# A helical minibinder against ester cyclase

The binder covered a surface of ester cyclase where a helical stretch near the target's N-terminus lay beside several β-strands. Aromatic and aliphatic side chains filled the middle of this site, bordered by exposed strand backbone and short polar loops.

Target sequence: MNPGLHPSKVTAQFEPLIAAFPDWHWEIRNLTIEGDYLALHLRVTGTHRGTFQGVEPTGCRVTTSQFTLYHLVDGKFADVWDLVDTNSVIEQIEQGKAVL

Starting binder, 85 residues: QDEFEKKAIEIIENLQDELRAAIGASGGYSPAVFYFYASKLIAILVALFRAYKENPDDSFYESPYFKDAAELAKDMREDIAEFAQ

Modelled complex:
Amino acid sequence: MNPGLHPSKVTAQFEPLIAAFPDWHWEIRNLTIEGDYLALHLRVTGTHRGTFQGVEPTGCRVTTSQFTLYHLVDGKFADVWDLVDTNSVIEQIEQGKAVL
Amino acid sequence: QDEFEKKAIEIIENLQDELRAAIGASGGYSPAVFYFYASKLIAILVALFRAYKENPDDSFYESPYFKDAAELAKDMREDIAEFAQ
């Protein structure tokens, strides 16, 4: 475990997503606390304006799901787990590339 | 616990709505703006979680961590207002 992770380091992993979807927006669907864990279920939206995983910008709006789990130790981040459904994002922008 | 979850979502969503309005329909984040605000939102969420852990039930409002979260939210609103100018 690496206690004391700074929130900005947690958010750095999203840089490729923000570069491709600069209006990336998180809507909290569920927020749950279990012991020292905080869990989020997020609905995420964005407009495809930059290259993402080799797909050039299409202008398509995408909607997908994200799950994030935070583990806090002594009031600080020890671990963060994220899962963004990027397969759905790829499917949506590939469809938009062909036809909107 | 339901009251905490409802209040935490309310605080974060209201801030996100204000931020989205400020970045405009045509703009969006630069990397620096994204890191700045995303980091603040996560810090607020962590502070709210600490408030709940120390003072569960409806007494989480009394926690110094809730006051920390409120102060961070106030600071973020001020930053959003400056950004919108």

Helix 1 of the binder followed the target from His25 to Ile33, while helix 2 ran from the target's helical stretch, across Leu38 and Phe77, to its Gly35–Asp36 turn. All structures and outcomes here were computed by a predictive model, and none was verified by experiment. Every mutation was in the binder, and each mutant was compared with the parent sequence, meaning the best design up to that point.

## The nonpolar faces of the two helices

Phe34→His was predicted to be harmful. The phenylalanine, early in helix 2, had nestled among the target's Phe14, Ile18 and Trp26, and the mutant could not be placed reliably on the target. Histidine kept a ring but was probably too small and polar for this patch.

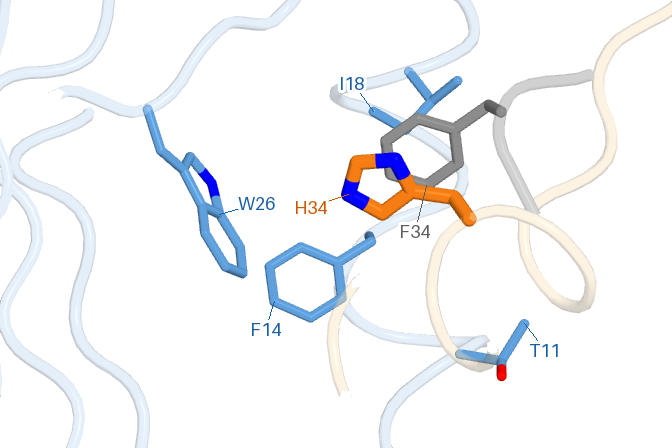
Phe34→His, with the old side chain in gray, the new one in orange and target residues Thr11, Phe14, Ile18 and Trp26 in blue. Each close-up shows one of several predicted models, with close polar atoms joined by dashes; some don't hold up in repeat predictions, and the text doesn't count them.

Ser39→Ile was expected to reduce affinity. This helix 2 serine had rested against the target's Ser8, and with isoleucine the binding mode became uncertain. A bulky, branched side chain may have crowded a spot where the two proteins came close.

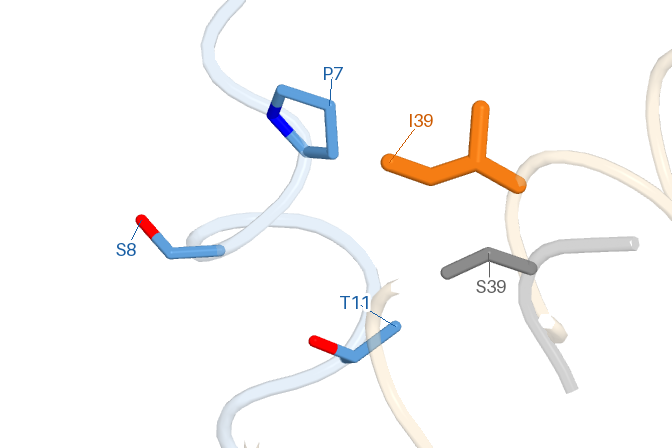
Ser39→Ile beside target residues Pro7, Ser8 and Thr11.

In helix 1, Ile9→Tyr was predicted to be harmful. Isoleucine had bridged the target's Ile28 and Leu31, whereas the tyrosine mutant gave no dependable complex. A long aromatic side chain with a polar tip presumably fitted these aliphatic neighbors less well.

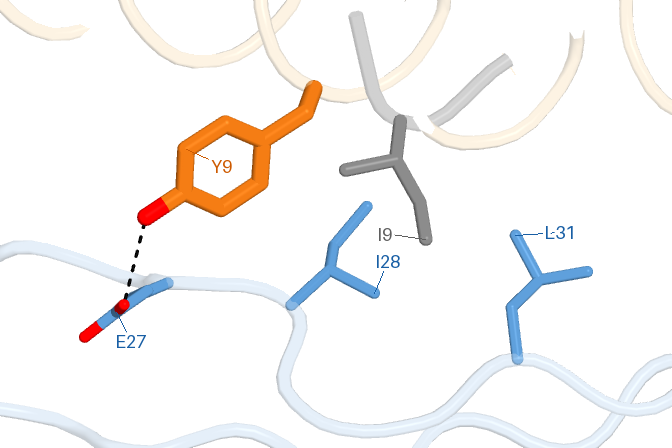
Ile9→Tyr with target residues Glu27, Ile28 and Leu31.

A reduction in affinity was expected from Leu45→Ala. From the middle of helix 2, leucine had reached the target's Leu38 and Leu40, and the shortened mutant had no well-defined position. Alanine likely left a gap over these hydrophobic strand residues.

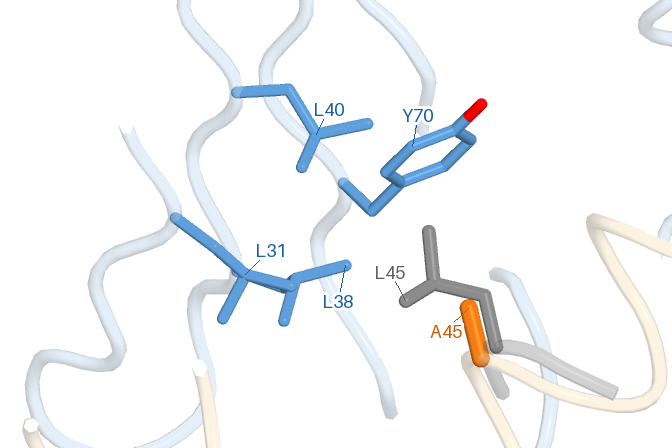
Leu45→Ala, overlaid on the parent's pose, with target residues Leu31, Leu38, Leu40 and Tyr70.

The pair Phe34→Asn and Tyr35→Asn was predicted to be harmful. Phe34 had occupied the patch around the target's Phe14, and Tyr35 had lain along the target's Thr11, Ala12 and Glu15, hydrogen-bonding to the last. No convincing complex remained with small amides in place of both rings. This agreed with a need for nonpolar bulk at position 34, but left the role of Tyr35 unresolved.

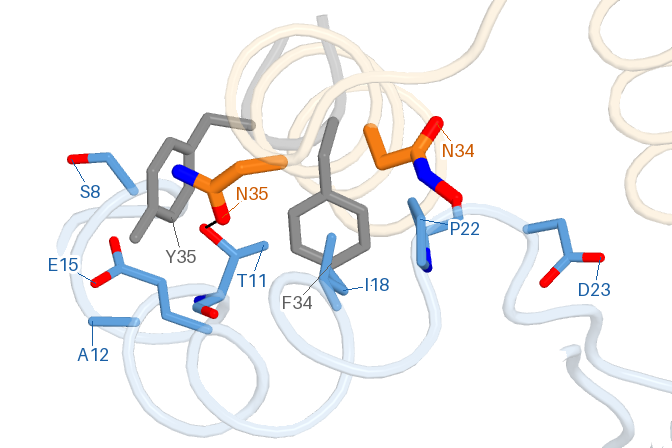
Phe34→Asn and Tyr35→Asn among target residues including Thr11, Ala12, Glu15 and Ile18.

Val46→Ala was expected to enhance affinity greatly, and this mutant replaced the starting design as the parent sequence. Alanine still touched the target's Phe77, as valine had, and the binder's Leu45 and Phe49 now reached that ring too, while Tyr35 lost the target's Ala12. Trimming the branched valine probably let helix 2 settle closer, and alanine's preference for helices may also have helped.

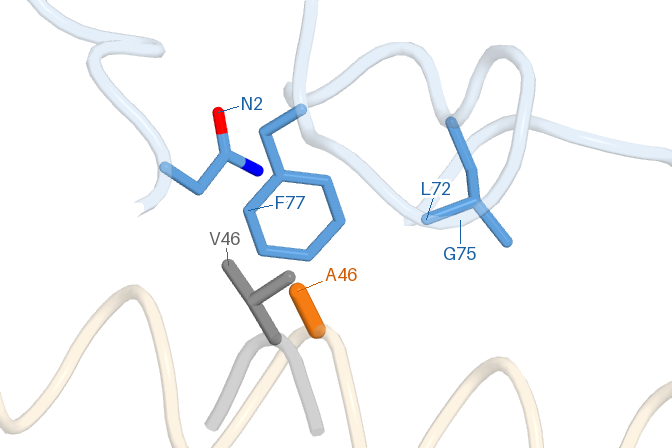
Val46→Ala near target residues Asn2, Leu72, Gly75 and Phe77.

## Around the target's Ile33 and Trp26

Ser39→Glu with Tyr52→Pro was predicted to be very harmful. In the new parent, Ser39 had no consistent partner and Tyr52 leaned on the target's Ile33; the mutant's placement was unreliable. Proline could have both removed that contact and distorted helix 2, although the added charge at position 39 could not be excluded as a cause.

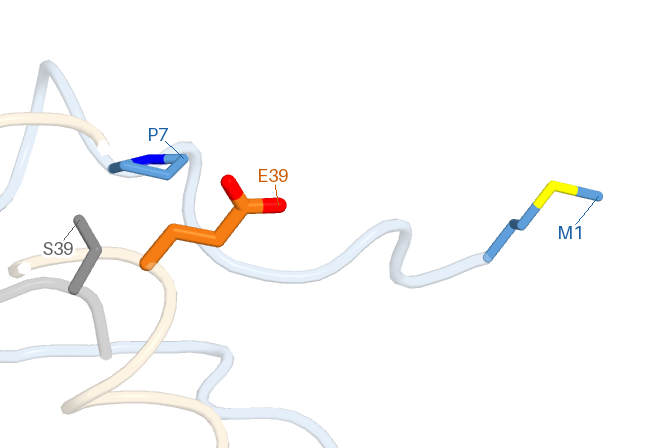
Ser39→Glu with target residues Met1 and Pro7.

Together, Gln1→Leu and Ala38→Ser were expected to reduce affinity sharply. The binder's N-terminal glutamine had only grazed the target's Ile33, and Ala38 in helix 2 had sat against the target's Trp26. With no trustworthy structure for the mutant, the contacts did not reveal which mutation mattered.

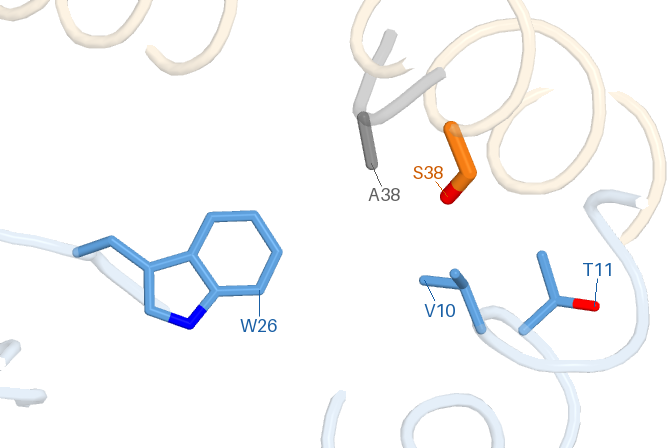
Ala38→Ser beside target residues Val10, Thr11 and Trp26.

Gln16→Met combined with Ala38→Ser was predicted to be helpful, and both entered the parent sequence. Gln16 in helix 1 had touched the target's His25 and Trp26 and hydrogen-bonded to the Trp26 backbone. Methionine gave up that bond but stayed against the tryptophan, while Ser38 left the ring and merely brushed the target's Thr11. Elsewhere, the binder's Gln1 and Glu13 settled against the target's Ile33 and Ile28, respectively, and its Arg20 approached the like-charged Arg61 of the target. A flexible nonpolar chain plausibly suited the tryptophan, but neither mutation was tested alone.

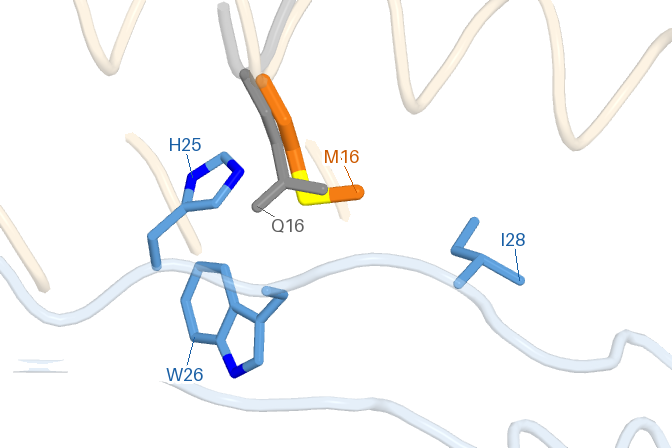
Gln16→Met with target residues His25, Trp26 and Ile28.

On its own, Gln1→Leu was predicted to be very harmful. Glutamine now lay against the target's Ile33, and leucine left the binder without a clear docking position. The contacts did not explain this, since leucine would ordinarily suit an isoleucine neighbor. The result did suggest that Gln1→Leu had contributed to the earlier loss alongside Ala38→Ser.

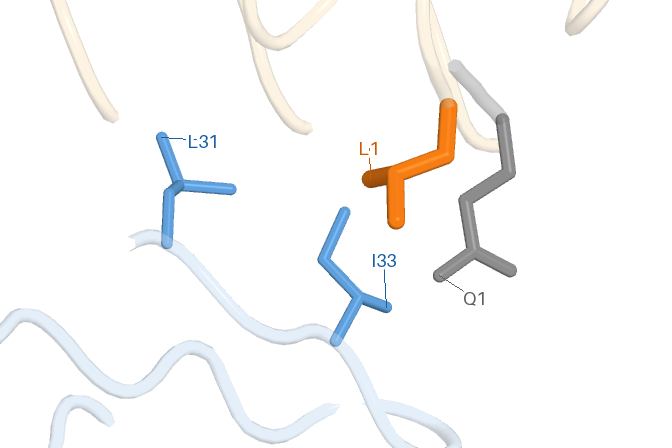
Gln1→Leu near target residues Leu31 and Ile33.

## The target's Gly35–Asp36 turn

Phe49→Asp was expected to reduce affinity severely. This helix 2 ring had filled a hollow formed by the target's Ile33, Asp36, Tyr37, Leu38, Leu72 and Phe77, and no credible complex emerged without it. Aspartate probably failed both by leaving nonpolar surface uncovered and by bringing a negative charge near the target's Asp36.

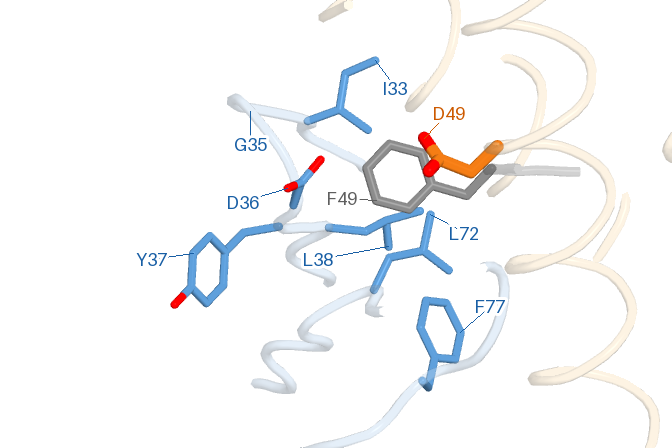
Phe49→Asp, overlaid on the parent's pose, with target residues including Ile33, Asp36, Leu38, Leu72 and Phe77.

One helical turn along, Lys53→Tyr was predicted to be very harmful. Lysine had formed a salt bridge with the target's Asp36 and a hydrogen bond to its Gly35 backbone, and the mutant's orientation was uncertain. A neutral ring could not reproduce the charge pairing, which likely secured this end of helix 2.

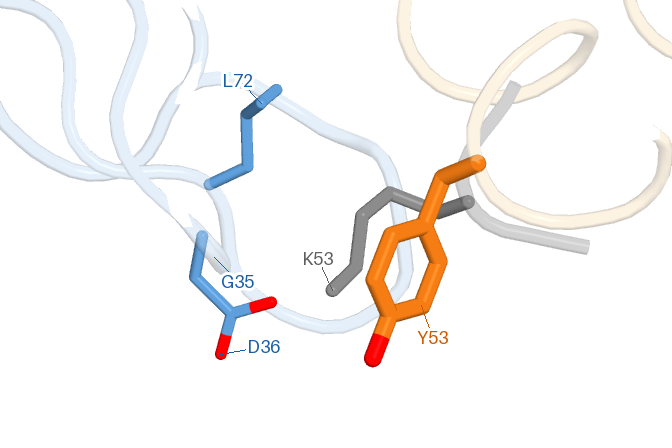
Lys53→Tyr beside target residues Gly35, Asp36 and Leu72.

## Helix 1 and the connecting loop

A large reduction in affinity was expected from Ala8→Gly with Ser30→Ala. Ala8 in helix 1 had made only glancing contact with the target's Leu31, as had Ser30 in the loop with the target's Ile18, yet the mutant could not be positioned with confidence. Such light contacts explained little. Glycine may have loosened the helix, or the loop may have needed serine to hold its shape.

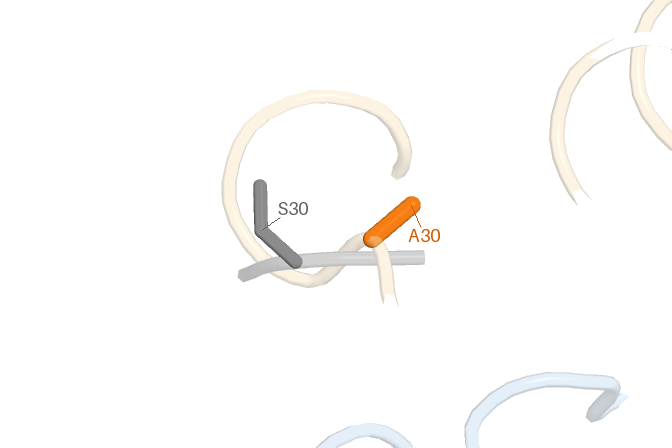
Ser30→Ala, with no target residue near enough to be shown.

Glu13→Gln was expected to enhance affinity and was carried into the parent sequence. Glutamate had touched the target's Ile28 and hydrogen-bonded to its backbone. Glutamine bonded to the target's backbone at both Trp26 and Ile28 and lay against its Glu27. The binder's Asp17 also gained a hydrogen bond to the target's His25, while Ile42 eased away from the target's Phe77. An amide, able both to donate and to accept hydrogen bonds, probably matched the exposed strand better, and it avoided a negative charge beside the target's Glu27.

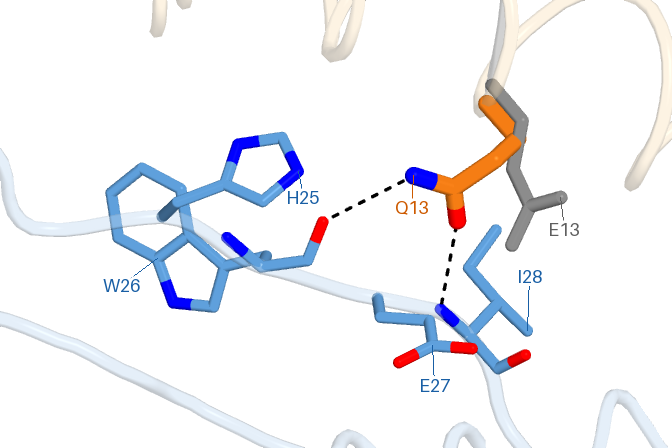
Glu13→Gln along target residues His25, Trp26, Glu27 and Ile28.

Met16→Lys with Ile42→Met was predicted to be very harmful. Met16 had covered the target's Trp26 and Ile28; lysine kept the tryptophan contact, lost the isoleucine and hydrogen-bonded to the target's His25 and Trp26 backbone. In helix 2, Met42 pressed against the target's Tyr70 and Phe77, which Ile42 had only skimmed. The binder's Ile12 gained the target's Trp26, but its Asp17, Tyr29 and Phe34 lost contacts with the target's His25, Ile18 and Thr11, respectively. The new contacts apparently did not offset these losses or the cost of a charge beside nonpolar residues.

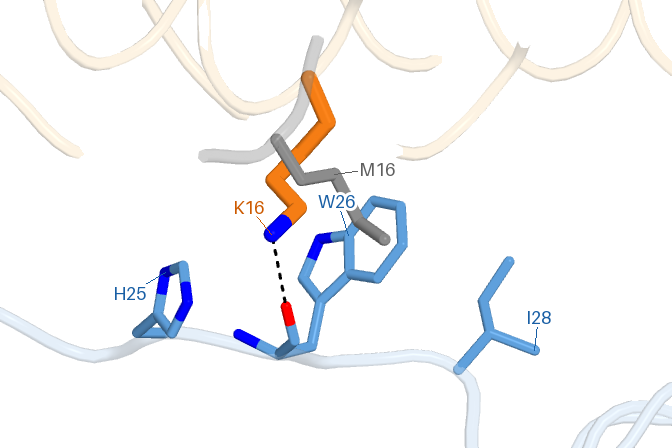
Met16→Lys with target residues His25, Trp26 and Ile28.

## The polar rims near the target's His25 and Asp36

Arg20→Asp was predicted to be harmless but no improvement, so the parent sequence kept arginine. Both side chains reached from helix 1 to the target's His25. Reversing the charge removed the like-charge pairing with the target's Arg61 to no evident benefit, perhaps because solvent would screen charges at this edge.

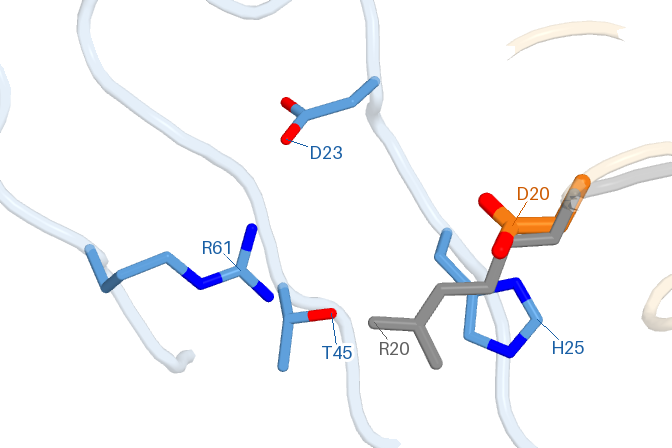
Arg20→Asp near target residues Asp23, His25, Thr45 and Arg61.

Lys53→Tyr, this time in the parent carrying Gln13, was again expected to reduce affinity greatly. Lysine had still held the target's Gly35 backbone and Asp36 side chain, and the mutant once more lacked a reliable binding mode. The added hydrogen bonding along helix 1 apparently could not substitute for this anchor.

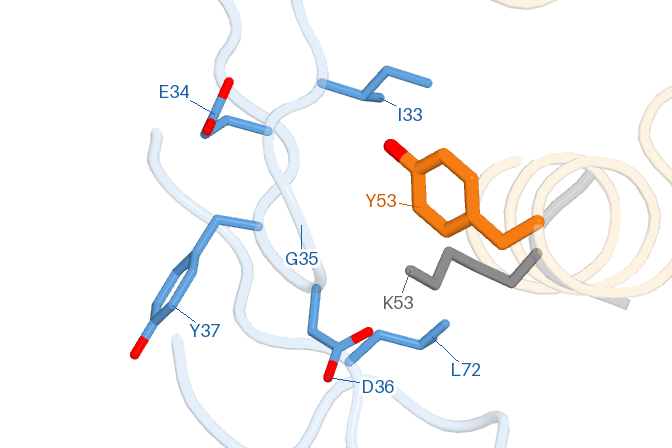
Lys53→Tyr, overlaid on the parent's pose, with target residues including Glu34, Gly35, Asp36 and Leu72.

Arg20→Asp paired with Ser30→Ala was predicted to be very harmful. Asp20 remained against the target's His25, neither residue at position 30 had a steady partner, and the binder's Ile42 gained a contact with the target's Pro7. None of this accounted for the loss. Because Arg20→Asp alone had been neutral in the same parent, the result implicated Ser30→Ala, at least in this combination, possibly through the shape of the loop.

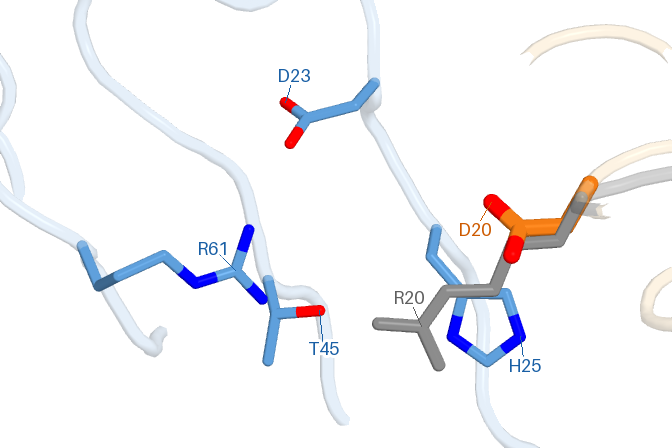
Arg20→Asp in the double mutant, with target residues Asp23, His25, Thr45 and Arg61.

Met16→Lys alone was expected to reduce affinity steeply. Methionine had lain over the target's Trp26 and Ile28, and with lysine no dependable arrangement was found. The damage therefore did not require Ile42→Met. Since the position had accommodated neutral glutamine as well as methionine, the positive charge was the likelier problem.

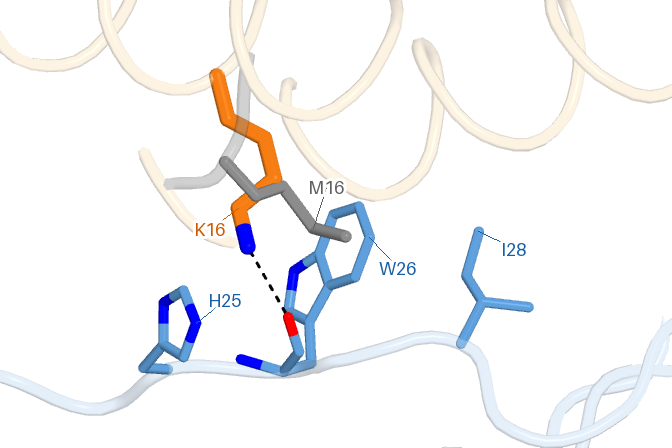
The single mutation Met16→Lys beside target residues His25, Trp26 and Ile28.

## The whole interface

The best design carried Glu13→Gln, Gln16→Met, Ala38→Ser and Val46→Ala. It was predicted to bind far better than the starting design, and its interface was modelled with confidence.

Final binder: QDEFEKKAIEIIQNLMDELRAAIGASGGYSPAVFYFYSSKLIAILAALFRAYKENPDDSFYESPYFKDAAELAKDMREDIAEFAQ

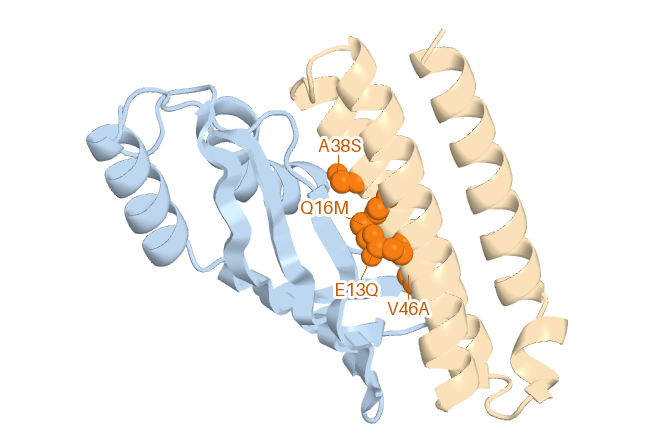
The final complex, with the target in pale blue, the binder in pale orange and the side chains that differ from the start as orange spheres.

## What this target wanted from a binder

The predictions favored large nonpolar anchors on helix 2: Phe34 against the target's Phe14, Ile18 and Trp26, with Leu45 and Phe49 around its Leu38 and Phe77. Between the latter two anchors, alanine was strongly preferred to valine at position 46. On helix 1, Ile9 suited the target's Ile28 and Leu31, and Met16 its Trp26, although methionine's benefit was never separated from that of Ser38.

At the borders, the predictions favored specific polar partners: a neutral amide at position 13 for the target's exposed strand backbone, and a positive lysine at position 53 for its Gly35–Asp36 turn. Position 20 accepted either charge when changed alone. Gln1 and probably Ser30 were worth keeping, though their contacts did not show why.

The predictions disfavored shrinking the nonpolar anchors or making them polar, adding bulk at positions 9 or 39, and placing lysine at position 16. Proline and glycine within the helices also looked risky, but each was tried only alongside another mutation.